Small nuclear ribonucleoprotein G poses a problem of mixed chemistry: its strands and loops expose hydrophobic side chains and backbone groups among charged residues. A binder must cover the greasy surface without stranding the polar groups away from water. Here the binder is a nanobody, and every structure and effect on binding comes from computation rather than experiment.

Target sequence: SCLKNKIDSKLSLKLNGGRHVQGILRGFDPFMNLVIDECVEMATSGQQNNIGMVVMRGNSIIMLEALERV

Starting nanobody: QLQLVESGGGLVQPGGSLRLSCAASGFSFSDFAMAWVRQPHGKGLEYIATIFSVGSTPYYSDSVKGRFTISRDNAKNTLYLQMNSLKPEDTAMYYCARLKFYDIADADYKGQGTQVTVSS

Predicted structure:
Amino acid sequence: SCLKNKIDSKLSLKLNGGRHVQGILRGFDPFMNLVIDECVEMATSGQQNNIGMVVMRGNSIIMLEALERV
Amino acid sequence: QLQLVESGGGLVQPGGSLRLSCAASGFSFSDFAMAWVRQPHGKGLEYIATIFSVGSTPYYSDSVKGRFTISRDNAKNTLYLQMNSLKPEDTAMYYCARLKFYDIADADYKGQGTQVTVSS
């Protein structure tokens, strides 16, 4: 229910190794693997690296926050 | 060598139906999430449906939800898109895509596409 309500929302993801990405949730599976569209990696320098559409492995996600919902 | 070959496109009247197929070869089909992506003439790509390898949790964009159904047959290495209640705005080149993983250096793969034209 939580992820279903976040479909098509822009998410901020904190990943293992201190990585931070943002993108649009397009799907998920029971193992918390996510399809992320328009994925952008947020460098600490302020530089943004466009990655596109990717599958994010659930075990790599430390924190997930919706940016486009209240 | 890796190939994705789309088929089943064509000319259809509004309200009609088409079934697209995508034959996959050259990789372990069942290990990958797959997607259908479309590109209307002169516009950008739109990801419209995705399906994970087990086929249990498809995702659909709002533009096609309720009208299109993605499915896969891992034994036949084939991805499908059933398109019902077609509208003129569904006119586009439709591509089958294999989705890459974020933390693995790999390339996106997309077929040559199959044209769908919805017109009176």
């Amino acid at each position: 229910s939580c992820l279903k309500n976040k479909i098509d929302s822009k998410l901020s993801l904190k990943l293992n190794g201190g990585r931070h990405v943002q993108g649009i949730l397009r799907g998920f599976d029971p193992f918390m693997n996510l399809v992320i569209d328009e994925c952008v990696e947020m460098a600490t320098s302020g530089q943004q690296n466009n990655i596109g559409m990717v599958v994010m492995r659930g075990n790599s996600i430390i924190m997930l926050e919706a940016l486009e919902r209240v | 060598q890796l190939q994705l070959v789309e088929s089943g496109g064509g000319l259809v009247q509004p309200g009609g139906s088409l079934r697209l197929s995508c034959a996959a070869s050259g990789f372990s089909f069942s290990d990958f999430a797959m997607a259908w992506v479309r590109q209307p003439h002169g516009k950008g790509l739109e990801y419209i449906a995705t399906i994970f390898s087990v086929g249990s949790t498809p995702y659909y964009s709002d533009s096609v939800k309720g009208r299109f159904t993605i499915s896969r047959d891992n034994a036949k290495n084939t991805l499908y898109l059933q398109m019902n209640s077609l509208k003129p705005e569904d006119t586009a080149m439709y591509y089958c895509a294999r989705l890459k993983f974020y933390d693995i250096a790999d390339a996106d793969y997309k077929g040559q596409g199959t044209q769908v034209t919805v017109s009176s």

Numbering is sequential along each chain and follows no antibody scheme. Each step mutates the reference, the best design so far.

## Step 1

How does the starting nanobody fare with Y59->K / Y102->W?

Result: It comes out far behind in the prediction. Binder Y59 lies against target R26, while binder Y102 touches target L15, R19, V21, I51, V54 and M56 and hydrogen-bonds to E41 and the V55 backbone. The variant cannot be placed reliably. Lysine may repel target R26, or tryptophan may be too bulky, but the pair leaves the cause open.

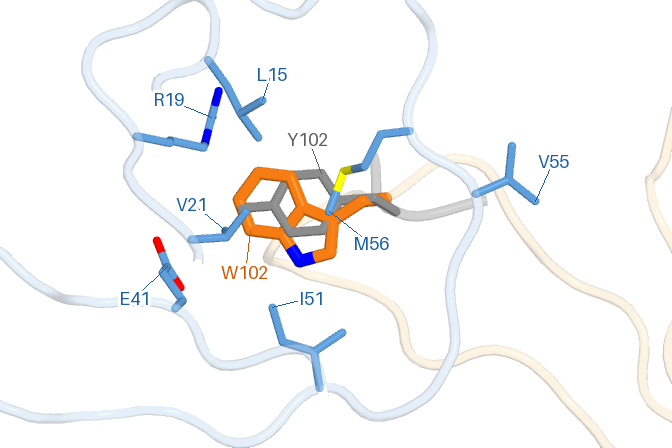
Y102->W, with the old side chain gray, the new one orange and target residues, including L15, V21 and E41, blue. Each close-up shows one of several predicted models, with close polar atoms joined by dashes; some don't hold up in repeat predictions, and the text doesn't count them.

## Step 2

What does K100->R do?

Result: The variant comes out ahead in the prediction and becomes the reference. Both residues are positive, touch target V54 and form a backbone hydrogen bond with target V55, so the contacts do not explain the gain.

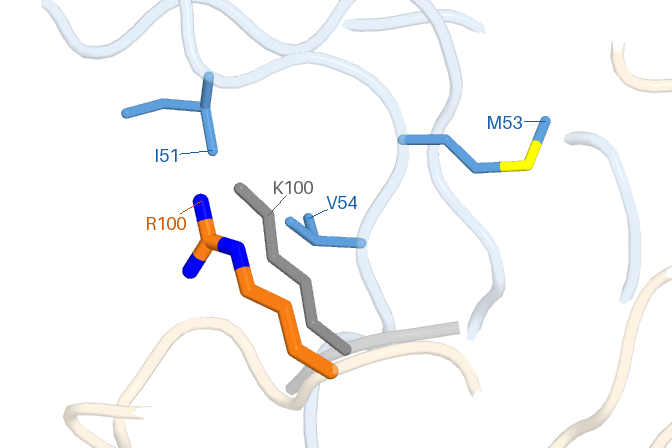
K100->R beside target I51, M53 and V54.

## Step 3

What follows from F52->Y / F101->E?

Result: The pair falls far behind in the prediction, with no trustworthy placement. In the reference, binder F52 covers target G27 to D29 and N33 to V35, and binder F101 meets target V55 and R57. Burying a new hydroxyl or carboxylate could be costly, though neither mutation is tested alone.

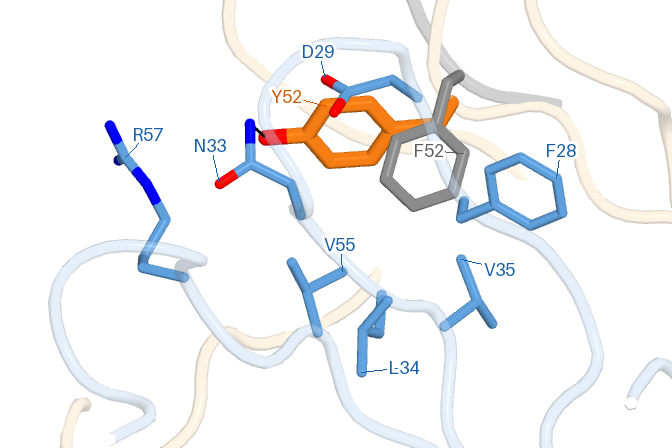
F52->Y among target F28, D29, N33, L34 and V35.

## Step 4

How does R100->G compare?

Result: It comes out about level in the prediction, and R100 stays. Glycine loses the contact with target V54 but keeps the backbone bond to target V55, suggesting that this position works largely through its main chain.

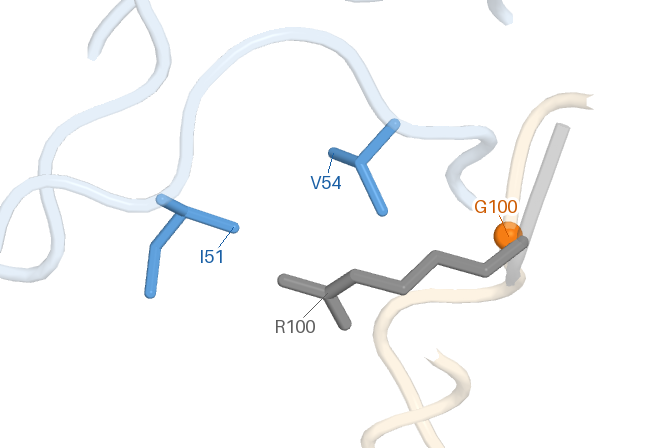
R100->G near target I51 and V54.

## Step 5

What happens with V54->S on the binder?

Result: Serine moves ahead in the prediction and is carried forward. Valine only grazes target D29, and serine has no persistent contact; binder Y102 also loses some contact with target E41. The contacts offer no clear reason for the improvement.

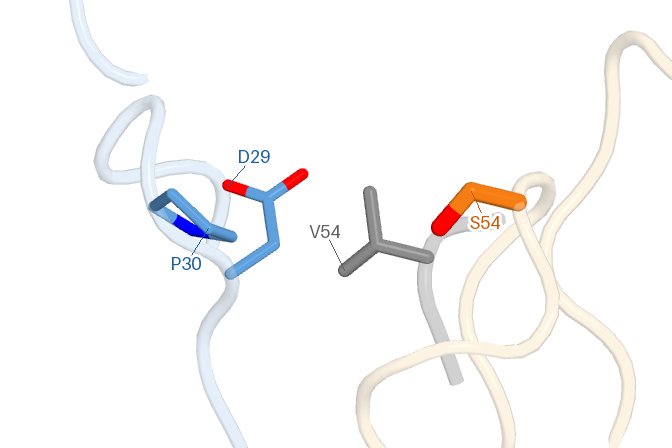
Binder V54->S beside target D29 and P30.

## Step 6

Where does S56->G / I104->G leave the design?

Result: It comes out ahead in the prediction, and both glycines join the reference. Binder G56 brushes target F28, D29 and P30, where serine had no lasting contact, while position 104 gives up a faint touch on target R57.

Binder S54 now hydrogen-bonds to target D29 and meets F31, and binder F52 reaches target V55. Binder Y47 loses target R26, and binder F52 and Y59 lose target G27. Glycine may let the loops settle differently, but neither mutation can take sole credit.

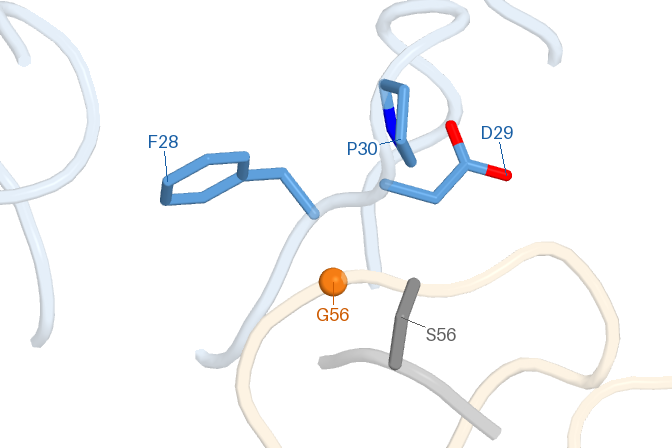
S56->G near target F28, D29 and P30, with the old binder laid onto the new pose.

## Step 7

What is the effect of T57->V / R100->L?

Result: The prediction puts this pair behind. Either residue at binder position 57 skims target F28. Leucine keeps the backbone bond to target V55 but loses target V54. Glycine lost that contact without an evident penalty, so this alone does not explain the decline.

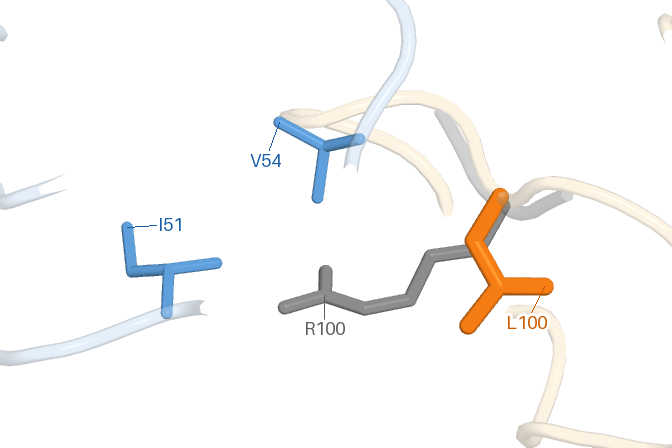
R100->L near target I51 and V54.

## Step 8

How does F52->G / D103->L fare?

Result: It lands far behind in the prediction, and no dependable complex emerges. The mutations remove the ring covering the target patch around F28 and V35, along with the carboxylate that forms a salt bridge to target R57. Either loss could matter.

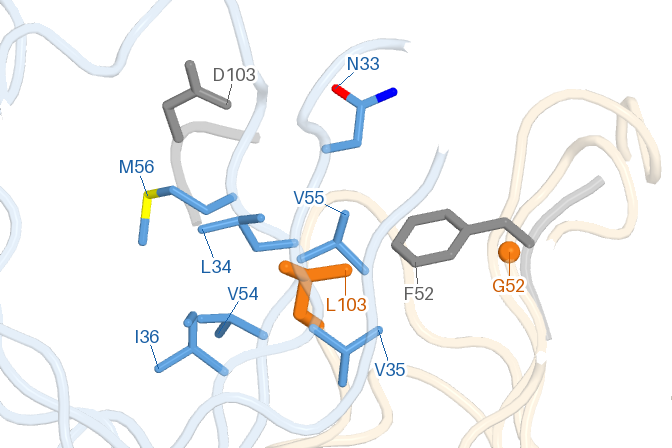
F52->G / D103->L laid onto the earlier design's pose, with target N33 to I36 and V54 to M56.

## Step 9

What does F101->L change?

Result: Leucine comes out behind in the prediction. It still touches target V55 and R57, but the salt bridge from binder D103 to target R57 disappears. An aromatic face may suit the arginine's flat, charged group and help position it.

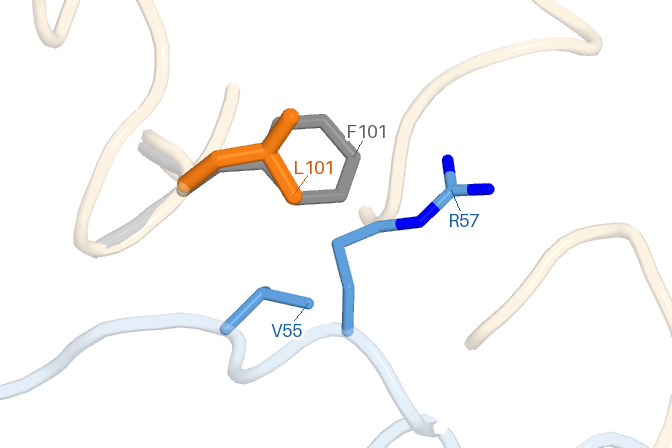
F101->L beside target V55 and R57.

## Step 10

What happens with F52->Q?

Result: This single mutation drops the design far behind in the prediction. Glutamine retains target F28, D29 and V35 and hydrogen-bonds to the N33 backbone, but loses L34 and V55. The new bond apparently cannot replace a broad nonpolar ring.

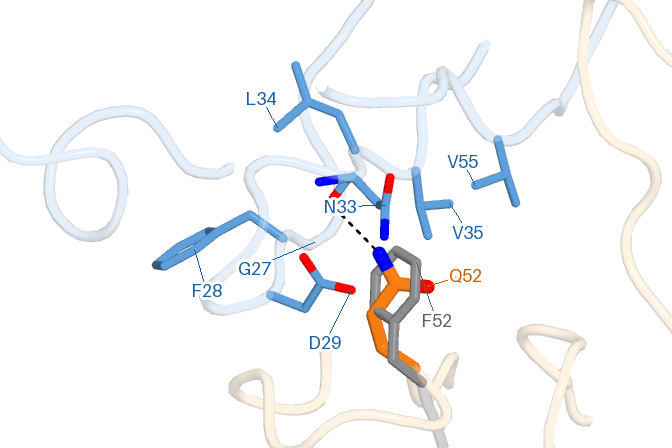
F52->Q among target F28, D29, N33, V35 and V55.

## Step 11

How does S54->K / F101->M compare?

Result: The variant ends up far behind in the prediction. Lysine loses the hydrogen bond to target D29 and only skirts D29, P30 and F31, forming no salt bridge despite its charge. Methionine still meets target V55 and R57, while binder F52 trades target V55 for G27. Losing the ring at 101 plausibly contributes, but its share is unknown.

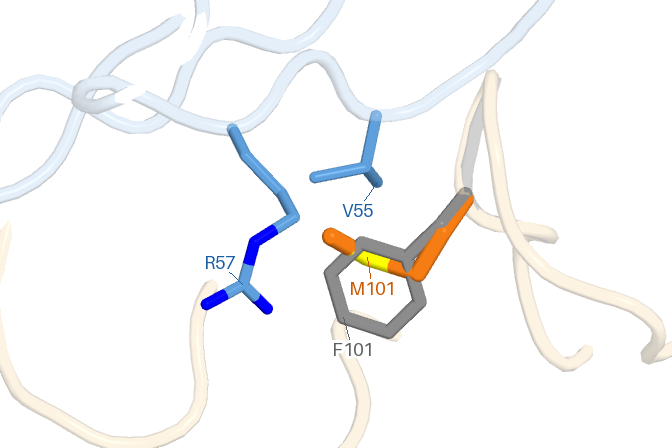
F101->M beside target V55 and R57.

## Step 12

What follows from F52->N / Y59->Q?

Result: In the prediction, the pair comes out far behind. Asparagine retains only target D29 from the ring's patch. Glutamine touches target I7, R26 and G27 but lacks tyrosine's hydrogen bond to R26. Binder S54 also loses target D29 and F31, although binder D103 gains contact with target R57. Step 10 makes the missing F52 ring a likely contributor.

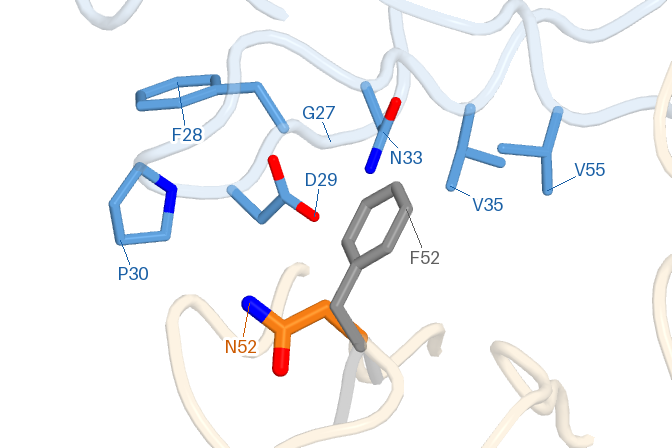
F52->N near target F28, D29, N33 and V35.

## Step 13

What does Y102->F do?

Result: The two designs are roughly level in the prediction, so Y102 remains. Phenylalanine loses the hydrogen bond to target E41 but keeps the ring's other neighbours and the backbone bond to target V55. Binder F52 loses target V55, and binder Y59 its bond to target R26. The hydroxyl at 102 seems to add little.

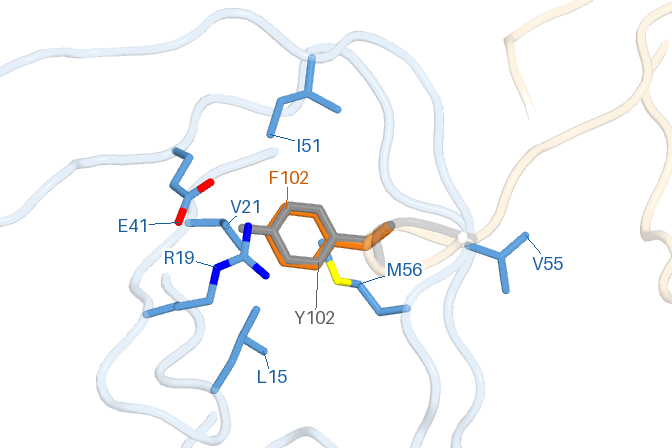
Y102->F among target L15, R19, V21, E41 and M56.

## Step 14

Where does F101->W / D108->E leave the design?

Result: The pair comes out ahead in the prediction and becomes the reference. Tryptophan keeps target V55 and R57 and adds N33 and M56, while binder D103 gains contact with target R57. Either acid at 108 only grazes target M53. The larger ring is the likelier cause, though this step does not isolate it.

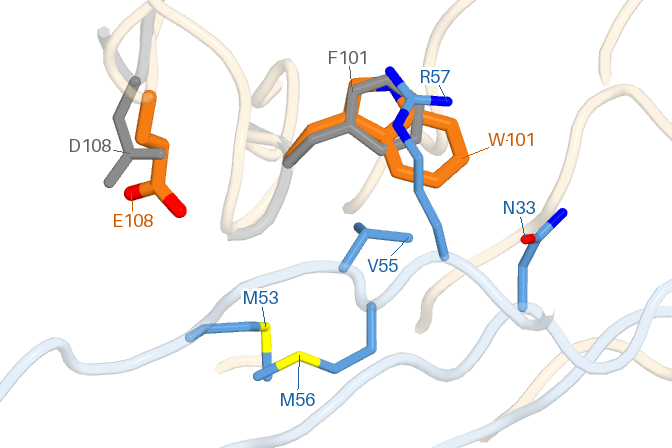
F101->W / D108->E with target N33, M53, V55, M56 and R57.

## Step 15

What is the effect of W101->L?

Result: Leucine falls behind in the prediction. It loses target N33 and M56, and binder D103 has less contact with target R57. With E108 held constant, this isolates position 101 and, like step 9, points to a preference for a broad aromatic surface.

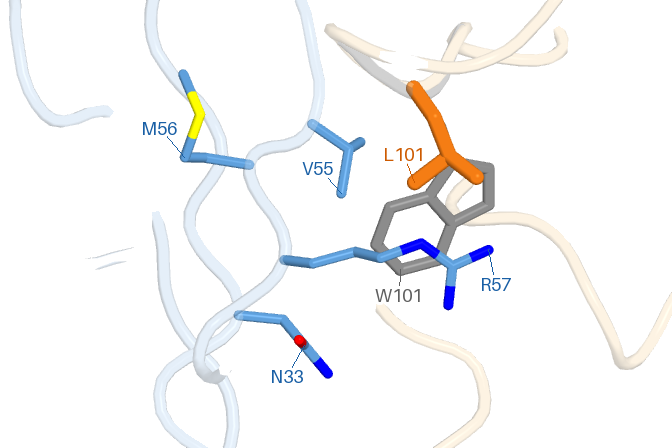
W101->L beside target N33, V55, M56 and R57.

## Step 16

How does S54->M fare?

Result: It draws about level in the prediction, and S54 stays. Methionine gives up the hydrogen bond to target D29 and the contact with F31, merely brushing D29 and P30, while binder F52 regains target G27. Serine's bond therefore appears dispensable, or its loss is offset.

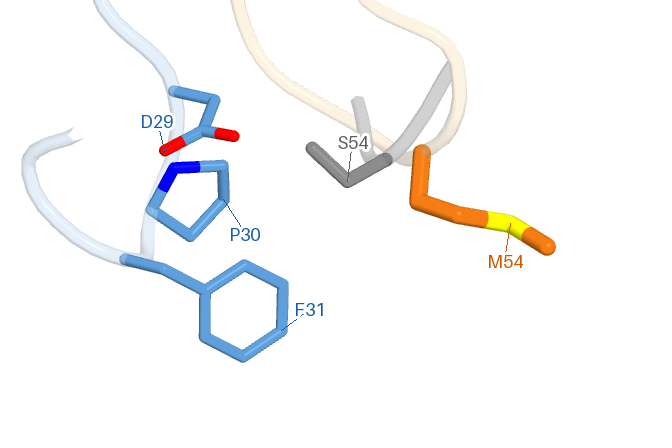
S54->M near target D29, P30 and F31.

## What this target wants

The best design is that of step 14, which carries V54->S / S56->G / K100->R / F101->W / I104->G / D108->E. It comes out far ahead of the start in the prediction, with a confidently modelled interface.

Final sequence: QLQLVESGGGLVQPGGSLRLSCAASGFSFSDFAMAWVRQPHGKGLEYIATIFSSGGTPYYSDSVKGRFTISRDNAKNTLYLQMNSLKPEDTAMYYCARLRWYDGADAEYKGQGTQVTVSS

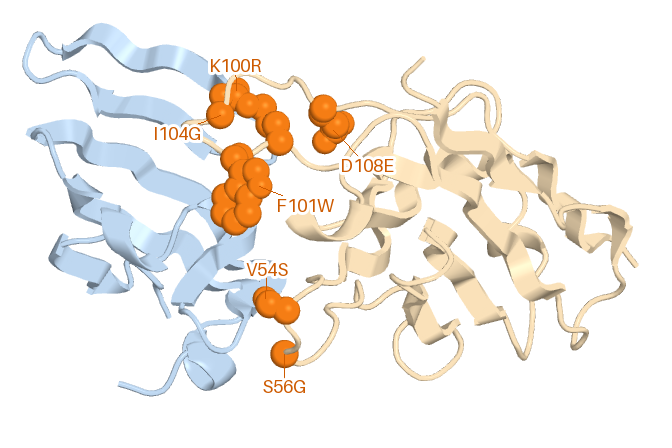
The final complex, with the target pale blue, the binder pale orange and side chains that differ from the start as orange spheres.

The predictions favor three aromatic anchors on the binder: phenylalanine at 52 over target F28, L34 and V35; tryptophan at 101 against target V55, M56 and R57; and tyrosine or phenylalanine at 102 beside target L15, V21 and I51. Around them, the best design pairs the backbone at 100 and 102 with target V55, binder D103 with target R57, and binder Y59 with target D8 and R26. Binder Y47 and L99 cover target M53, though neither is varied.

The predictions allow more freedom elsewhere: arginine or glycine at 100, and serine or methionine at 54. They favor glycines at 56 and 104 as a pair. They argue against a polar amide at 52 and leucine at 101, and, on the weaker evidence of paired mutations, against lysine at 54 or 59, glutamate at 101 and tryptophan at 102.